Minibinder variants against a putative DUF788 domain-containing protein from Hamiltosporidium

Target sequence: MAGTSSKKILKRNNEIIKNLKNLETFVLIVSCILYRPLSINKIMIFIFKSFPELFGIFFIYKSGYRKEKDKEYYVSLDSKGIISMLFDFVYISQITKILTYFYNSFYFLYFILIISIVYEFYFRFKLRK

Starting binder: DDEEELALEAALFLFSSFFETQGAVASGGSAESVFKKMEEAFDVFQPLVVELDKRLEERREEQ

Predicted starting complex, target first:
């Protein structure tokens, strides 16, 4: 890519965040239709099941741009490593929430996520050394 | 090697913070207290991820 400036990075980050926001909106609508959280107990369970993806999205959003007083902080949201792990965490959480409506054993997907993370760190450690 | 240790530190902190805040949600913590925990966790996380990005850029510039 021709020259990476802060303006290009931030524009790309905004596009990525917009796509993530649209995806989360869709996931929330679908899961709300499925779970029908109409009582306080169902609402609390729905919030609990939704929190993993929201936690990940919060950290992605804050990583893409943060202004603290006079300083601006950002990283490219399409970078590999910890950022890509955050996206994987969000995607698995979203899929797991929807699928566990049908069958609770789909929580097994978080185990697959853990294996993927361990494999990624193992692969990086082996090949970089 | 330091880069991989920093990435591992960031990942472990991230998941530790997630489980802590998930526990707060499960115990009926207020929305305000949950957001405060998340912001405090991100304040610790941010310098780690910024340093990782800086090291990746420095490696890319070394030809």
């Amino acid at each position: 890519m021709a020259g990476t400036s802060s303006k290009k990075i931030l524009k790309r980050n905004n596009e990525i965040i917009k796509n993530l926001k649209n995806l989360e909106t869709f996931v929330l609508i679908v899961s709300c239709i499925l779970y029908r959280p109409l009582s306080i107990n169902k609402i609390m369970i729905f919030i609990f099941k939704s929190f993993p993806e929201l936690f990940g999205i919060f950290f992605i959003y804050k990583s893409g741009y943060r202004k603290e007083k006079d300083k601006e902080y950002y990283v490219s949201l399409d970078s590999k490593g910890i950022i890509s792990m955050l996206f994987d965490f969000v995607y698995i959480s979203q899929i797991t929430k929807i699928l566990t409506y049908f069958y609770n054993s789909f929580y097994f997907l978080y185990f697959i996520l853990i294996i993927s993370i361990v494999y990624e760190f193992y692969f990086r450690f082996k090949l970089r050394k | 090697d330091d880069e991989e240790e920093l990435a591992l530190e960031a990942a472990l902190f991230l998941f530790s913070s997630f489980f802590e805040t998930q526990g707060a949600v499960a115990s009926g913590g207020s929305a305000e207290s949950v957001f405060k925990k998340m912001e405090e966790a991100f304040d610790v996380f941010q310098p780690l991820v910024v340093e990782l990005d800086k090291r990746l850029e420095e490696r890319r510039e070394e030809q």

All structures and binding effects described here were computed, and none were measured.

The first variant was A7S+L14F, in the binder's first helix. Ala7 had touched the target's Phe121, and Leu14 its Phe55, Phe59 and Leu86. The variant was likely a better binder than the start and became the current lead. Ser7 kept its contact, while Phe14 also reached the target's Met85 and Phe89. The larger ring plausibly filled this hydrophobic patch more completely.

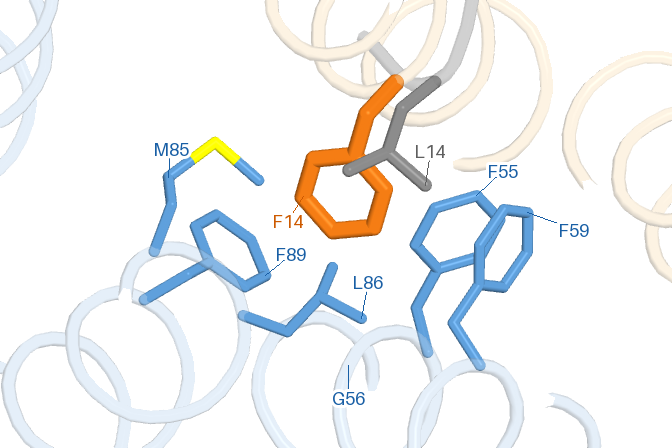
L14F near target Phe55, Phe59, Met85, Leu86 and Phe89, with the old side chain gray, the new one orange and target residues blue. Only one of the repeated predictions is pictured each time, with dashes for its possible hydrogen bonds; the text follows the consensus of the predictions, so the two can differ.

In Q22H+G29E, the binder's Gln22 had hydrogen-bonded to the backbone of target Phe48 and rested against Phe48, Phe51 and Pro52, while Gly29, in a loop, had no steady partner. The pair produced tighter predicted binding and became the current lead. His22 reproduced the glutamine's contacts and Glu29 made no lasting ones, leaving the gain unexplained.

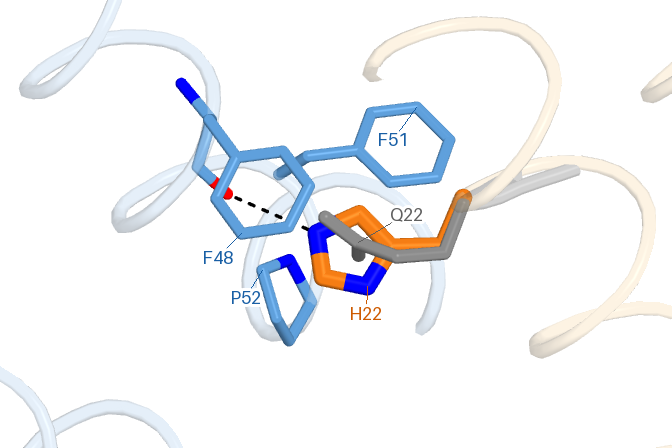
Q22H beside target Phe48, Phe51 and Pro52.

F14L+H22L replaced the binder's ring in the hydrophobic patch and its hydrogen-bond partner for target Phe48. In the model, this appeared to compromise binding. Leu14 no longer reached target Met85 or Phe89, and Leu22 lost Pro52 and the hydrogen bond, which a leucine side chain cannot make. Either loss could have been responsible.

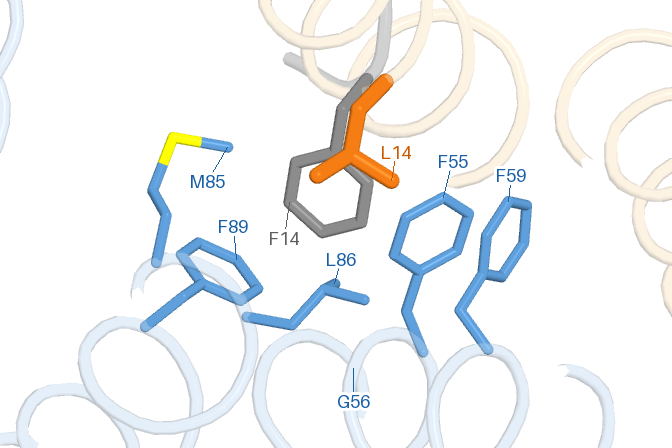
F14L among target Phe55, Phe59, Met85, Leu86 and Phe89.

T21V+H22L changed the same histidine along with its neighbor Thr21, which lay against target Phe51 and Phe55. Per the model, this probably impaired recognition of the target. Val21 retained the threonine's contacts, but Leu22 again gave up the hydrogen bond and Pro52, making it the likelier cause.

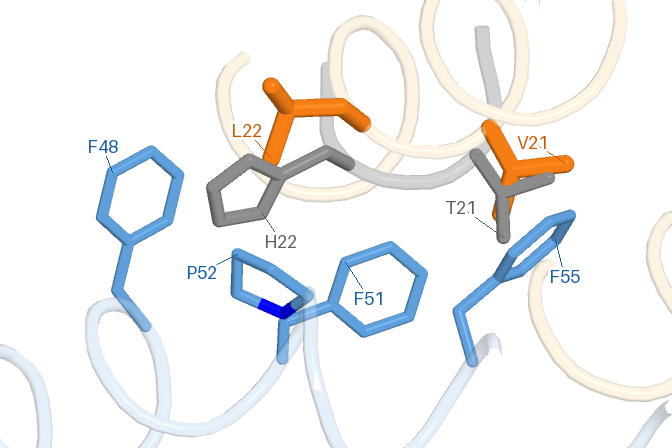
H22L and T21V near target Phe48, Phe51, Pro52 and Phe55.

E4Y+E39P swapped a glutamate in each binder helix. Glu4 had touched target Phe125 and formed a salt bridge with Arg128; Glu39 had touched Phe58 and bridged to Lys62. The variant was likely a poorer binder than the current lead. Tyr4 lay against target Arg124, Phe125 and Arg128, and Pro39 kept Phe58, but both salt bridges were gone. Proline may also have strained the second helix.

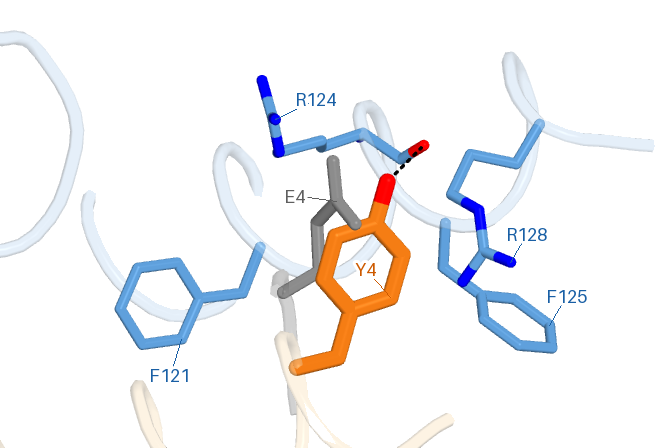
E4Y near target Phe121, Arg124, Phe125 and Arg128.

A11S+F14L altered the binder's Ala11, next to target Phe121, and Phe14 in the hydrophobic patch. Compared with the current lead, it gave looser predicted binding. Ser11 still met Phe121, whereas Leu14 again fell short of target Met85 and Phe89. This supported a preference for the ring, although a polar serine in nonpolar surroundings could also have contributed.

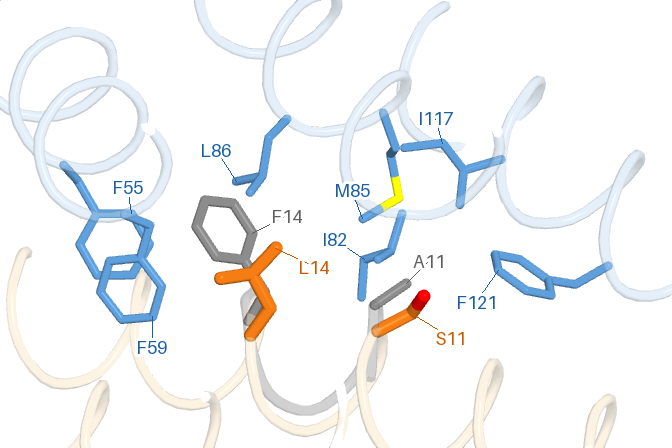
F14L and A11S with target Phe55, Phe59, Met85, Leu86 and Phe121.

D2N+E5M lay at the binder's N-terminal end, where Asp2 grazed target Arg128 and Glu5 touched Phe125. The swaps appeared neutral in the model and were not kept. Asn2 had no steady partner and Met5 still touched Phe125, suggesting that these peripheral charges mattered little.

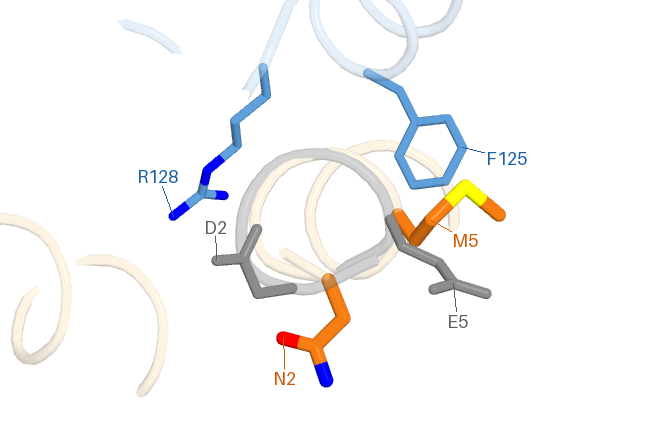
E5M and D2N near target Phe125 and Arg128.

E4W+F45S replaced the binder's Glu4, salt-bridged to target Arg128, and Phe45, which sat in the second helix against target Phe59, Ile82 and Leu86. Recognition was probably impaired, according to the model. The binder shifted, with Trp4 meeting target Phe121, Tyr122 and Lys126, and Ser45 only brushing Phe59. Losing a hydrophobic anchor and a salt bridge together may have unseated it.

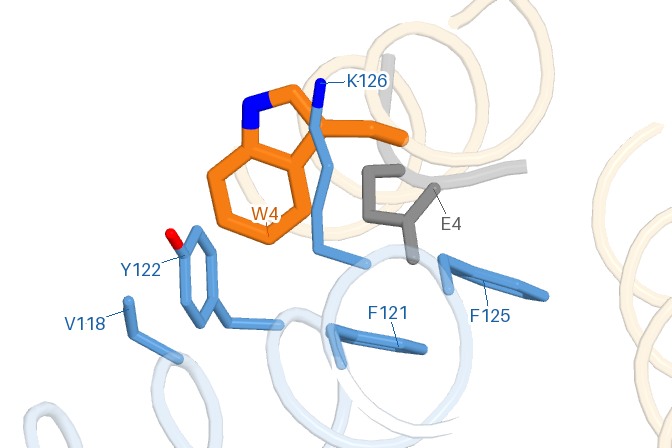
E4W with target Phe121, Tyr122, Phe125 and Lys126, the old binder laid onto the new pose.

In A26M+V50W, the binder's Ala26 had touched target Phe48, and Val50, in the second helix, target Arg66. This was likely a weaker binder than the current lead. Met26 kept Phe48 and Trp50 added target Val75, but the binder's His22 lost Phe48, hydrogen bond included, and its Val49 lost Val75. The bulkier side chains seemed to displace their neighbors.

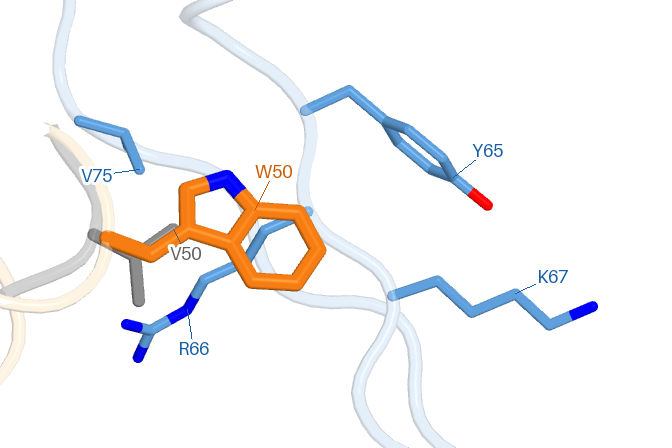
V50W near target Tyr65, Arg66, Lys67 and Val75.

A41V+F42S changed adjacent residues in the binder's second helix. Ala41 had skimmed target Phe59, and Phe42 had lain across Phe59, Lys62 and Ser63. Predicted binding was far looser than for the current lead. Val41 made fuller contact with Phe59, but Ser42 lost Ser63. Removing the ring probably left a gap that the valine could not fill.

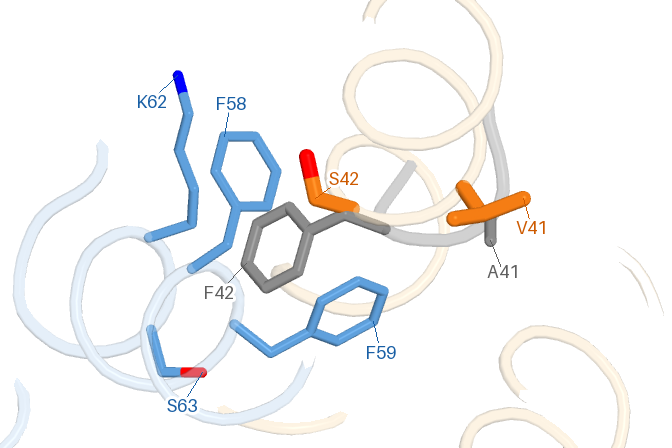
F42S and A41V beside target Phe58, Phe59, Lys62 and Ser63.

H22L+M38R paired the histidine swap with one at the binder's Met38, which nestled among target Phe51, Phe55 and Phe58. This appeared to weaken modelled binding. Leu22 lacked the hydrogen bond as before, and Arg38 lost Phe51. A charge among these rings was plausibly unfavorable, though its effect could not be separated from the leucine's.

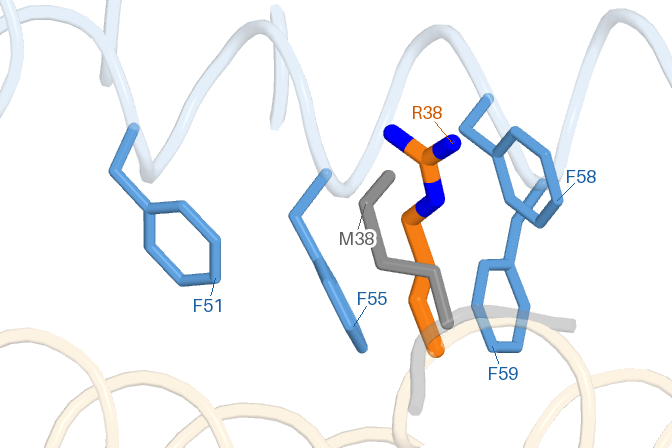
M38R among target Phe51, Phe55, Phe58 and Phe59.

D1S+H22Q changed the binder's Asp1, in faint contact with target Phe125, and returned His22, bonded to target Phe48, to glutamine. The model suggested that recognition stayed intact, and the current lead was retained. Ser1 had no steady contact, while Gln22 preserved the hydrogen bond and packing. Those interactions seemed to matter more than which residue supplied them.

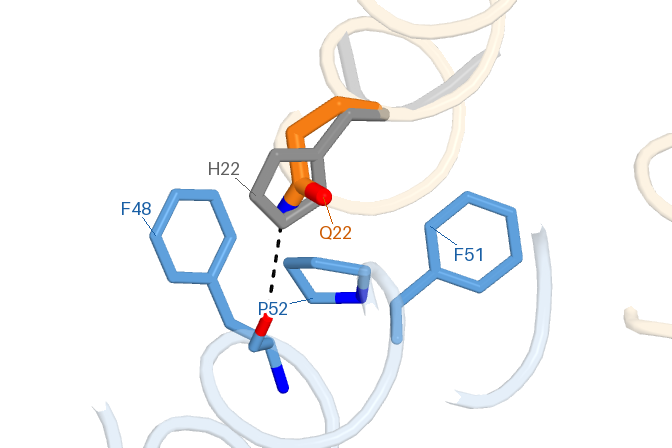
H22Q beside target Phe48, Phe51 and Pro52.

F35H+E39K altered two second-helix binder residues that touched target Phe58, with Glu39 also bridging to Lys62. The variant was likely a far poorer binder than the current lead. It could not be placed reliably on the target, so its contacts were unknown. Lys39 may have repelled Lys62, and the more polar His35 may have suited Phe58 less well.

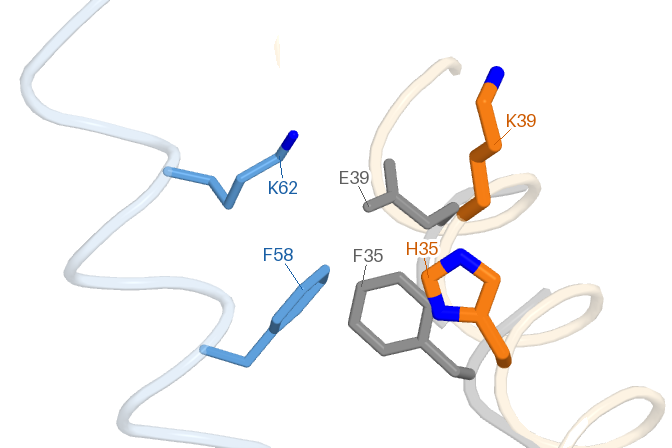
E39K and F35H near target Phe58 and Lys62, the variant laid onto the earlier design's pose.

D2S+F42Y replaced the binder's Asp2, at the fringe of target Arg128, and Phe42, against target Phe59, Lys62 and Ser63. It produced tighter predicted binding and became the current lead. Ser2 had no steady partner. Tyr42 kept the ring's contacts, reached target Arg66 and hydrogen-bonded to both the side chain and backbone of Ser63. Its hydroxyl was the probable source of the gain, suiting a spot where hydrophobic surface met polar groups.

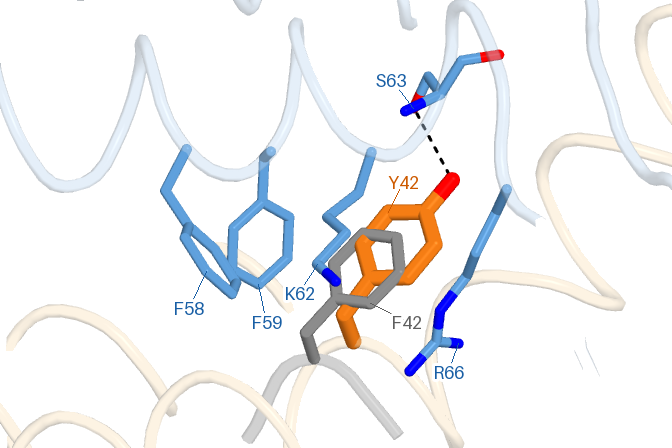
F42Y with target Phe58, Phe59, Lys62, Ser63 and Arg66.

T21I+H22N revisited the binder's Thr21, against target Phe51 and Phe55, and His22, bonded to target Phe48. In the model, binding appeared severely compromised. Ile21 lost Phe55, and Asn22 lost Pro52 and the hydrogen bond, perhaps because asparagine is shorter than glutamine. Farther off, the binder's Tyr42 lost its bond to the side chain of target Ser63.

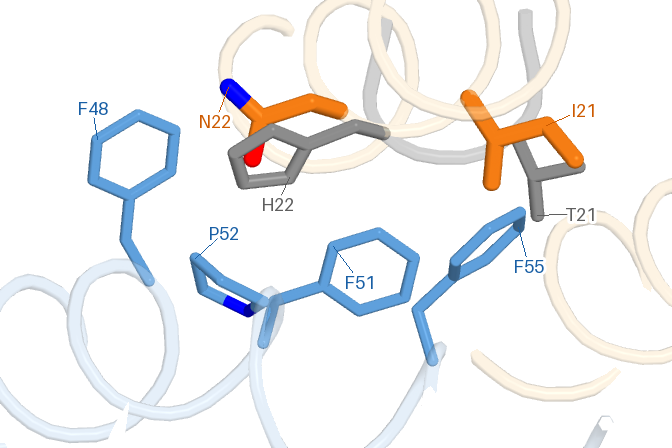
H22N and T21I near target Phe48, Phe51, Pro52 and Phe55.

V25A+F35L shrank a residue in each binder helix: Val25, against target Phe51, and Phe35, against target Phe58. Per the model, recognition was probably greatly impaired. Ala25 no longer held Phe51, Leu35 still touched Phe58, and the binder's His22 slipped off target Pro52. Thinner hydrophobic coverage at this end was a plausible cause, though neither swap was tried alone.

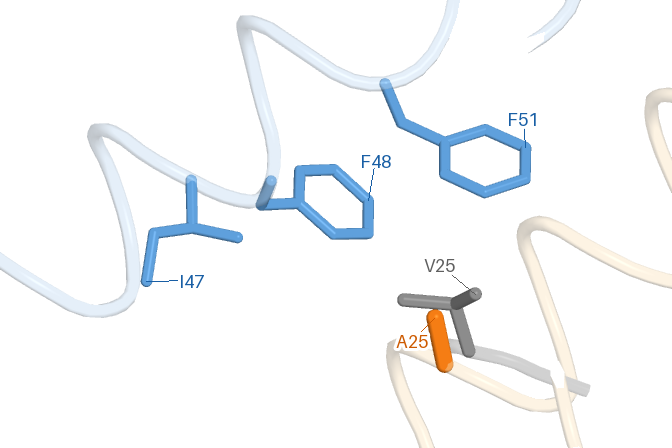
V25A near target Ile47, Phe48 and Phe51.

The best design overall carried D2S+A7S+L14F+Q22H+G29E+F42Y. It was predicted to bind far better than the start, with a confidently modelled interface.

Final binder: DSEEELSLEAALFFFSSFFETHGAVASGESAESVFKKMEEAYDVFQPLVVELDKRLEERREEQ

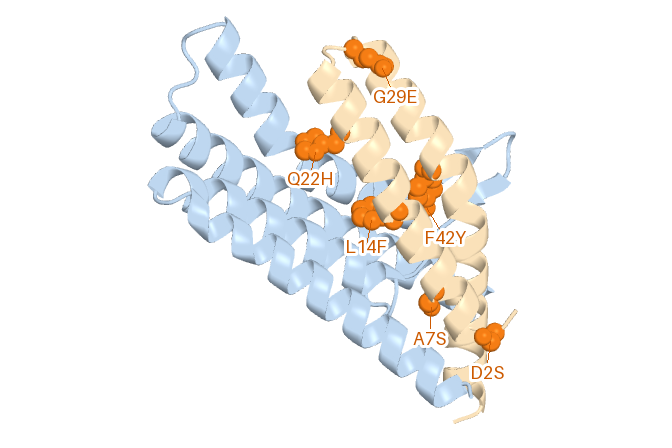
The whole final complex, with the target pale blue, the binder pale orange and side chains that differ from the start as orange spheres.

For this target, the predictions favored full hydrophobic coverage of its phenylalanine-rich face, inferred throughout from paired swaps. On the binder, that meant phenylalanine at 14 to reach target Met85 and Phe89, with Val25, Phe35, Met38 and Phe45 retained. The binder's Phe15 and Phe18 also contacted this face but were never varied.

At the edges, the predictions favored well-placed polar groups: histidine or glutamine at binder position 22 for the backbone of target Phe48, tyrosine at 42 for target Ser63, and glutamate at 39 for target Lys62 and Arg66. Binder positions 1, 2 and 5 seemed tolerant. The predictions argued against leucine or asparagine at 22, smaller or more polar replacements for the hydrophobic anchors, positive charge at 38 or 39, proline at 39, and added bulk at 4, 26 or 50.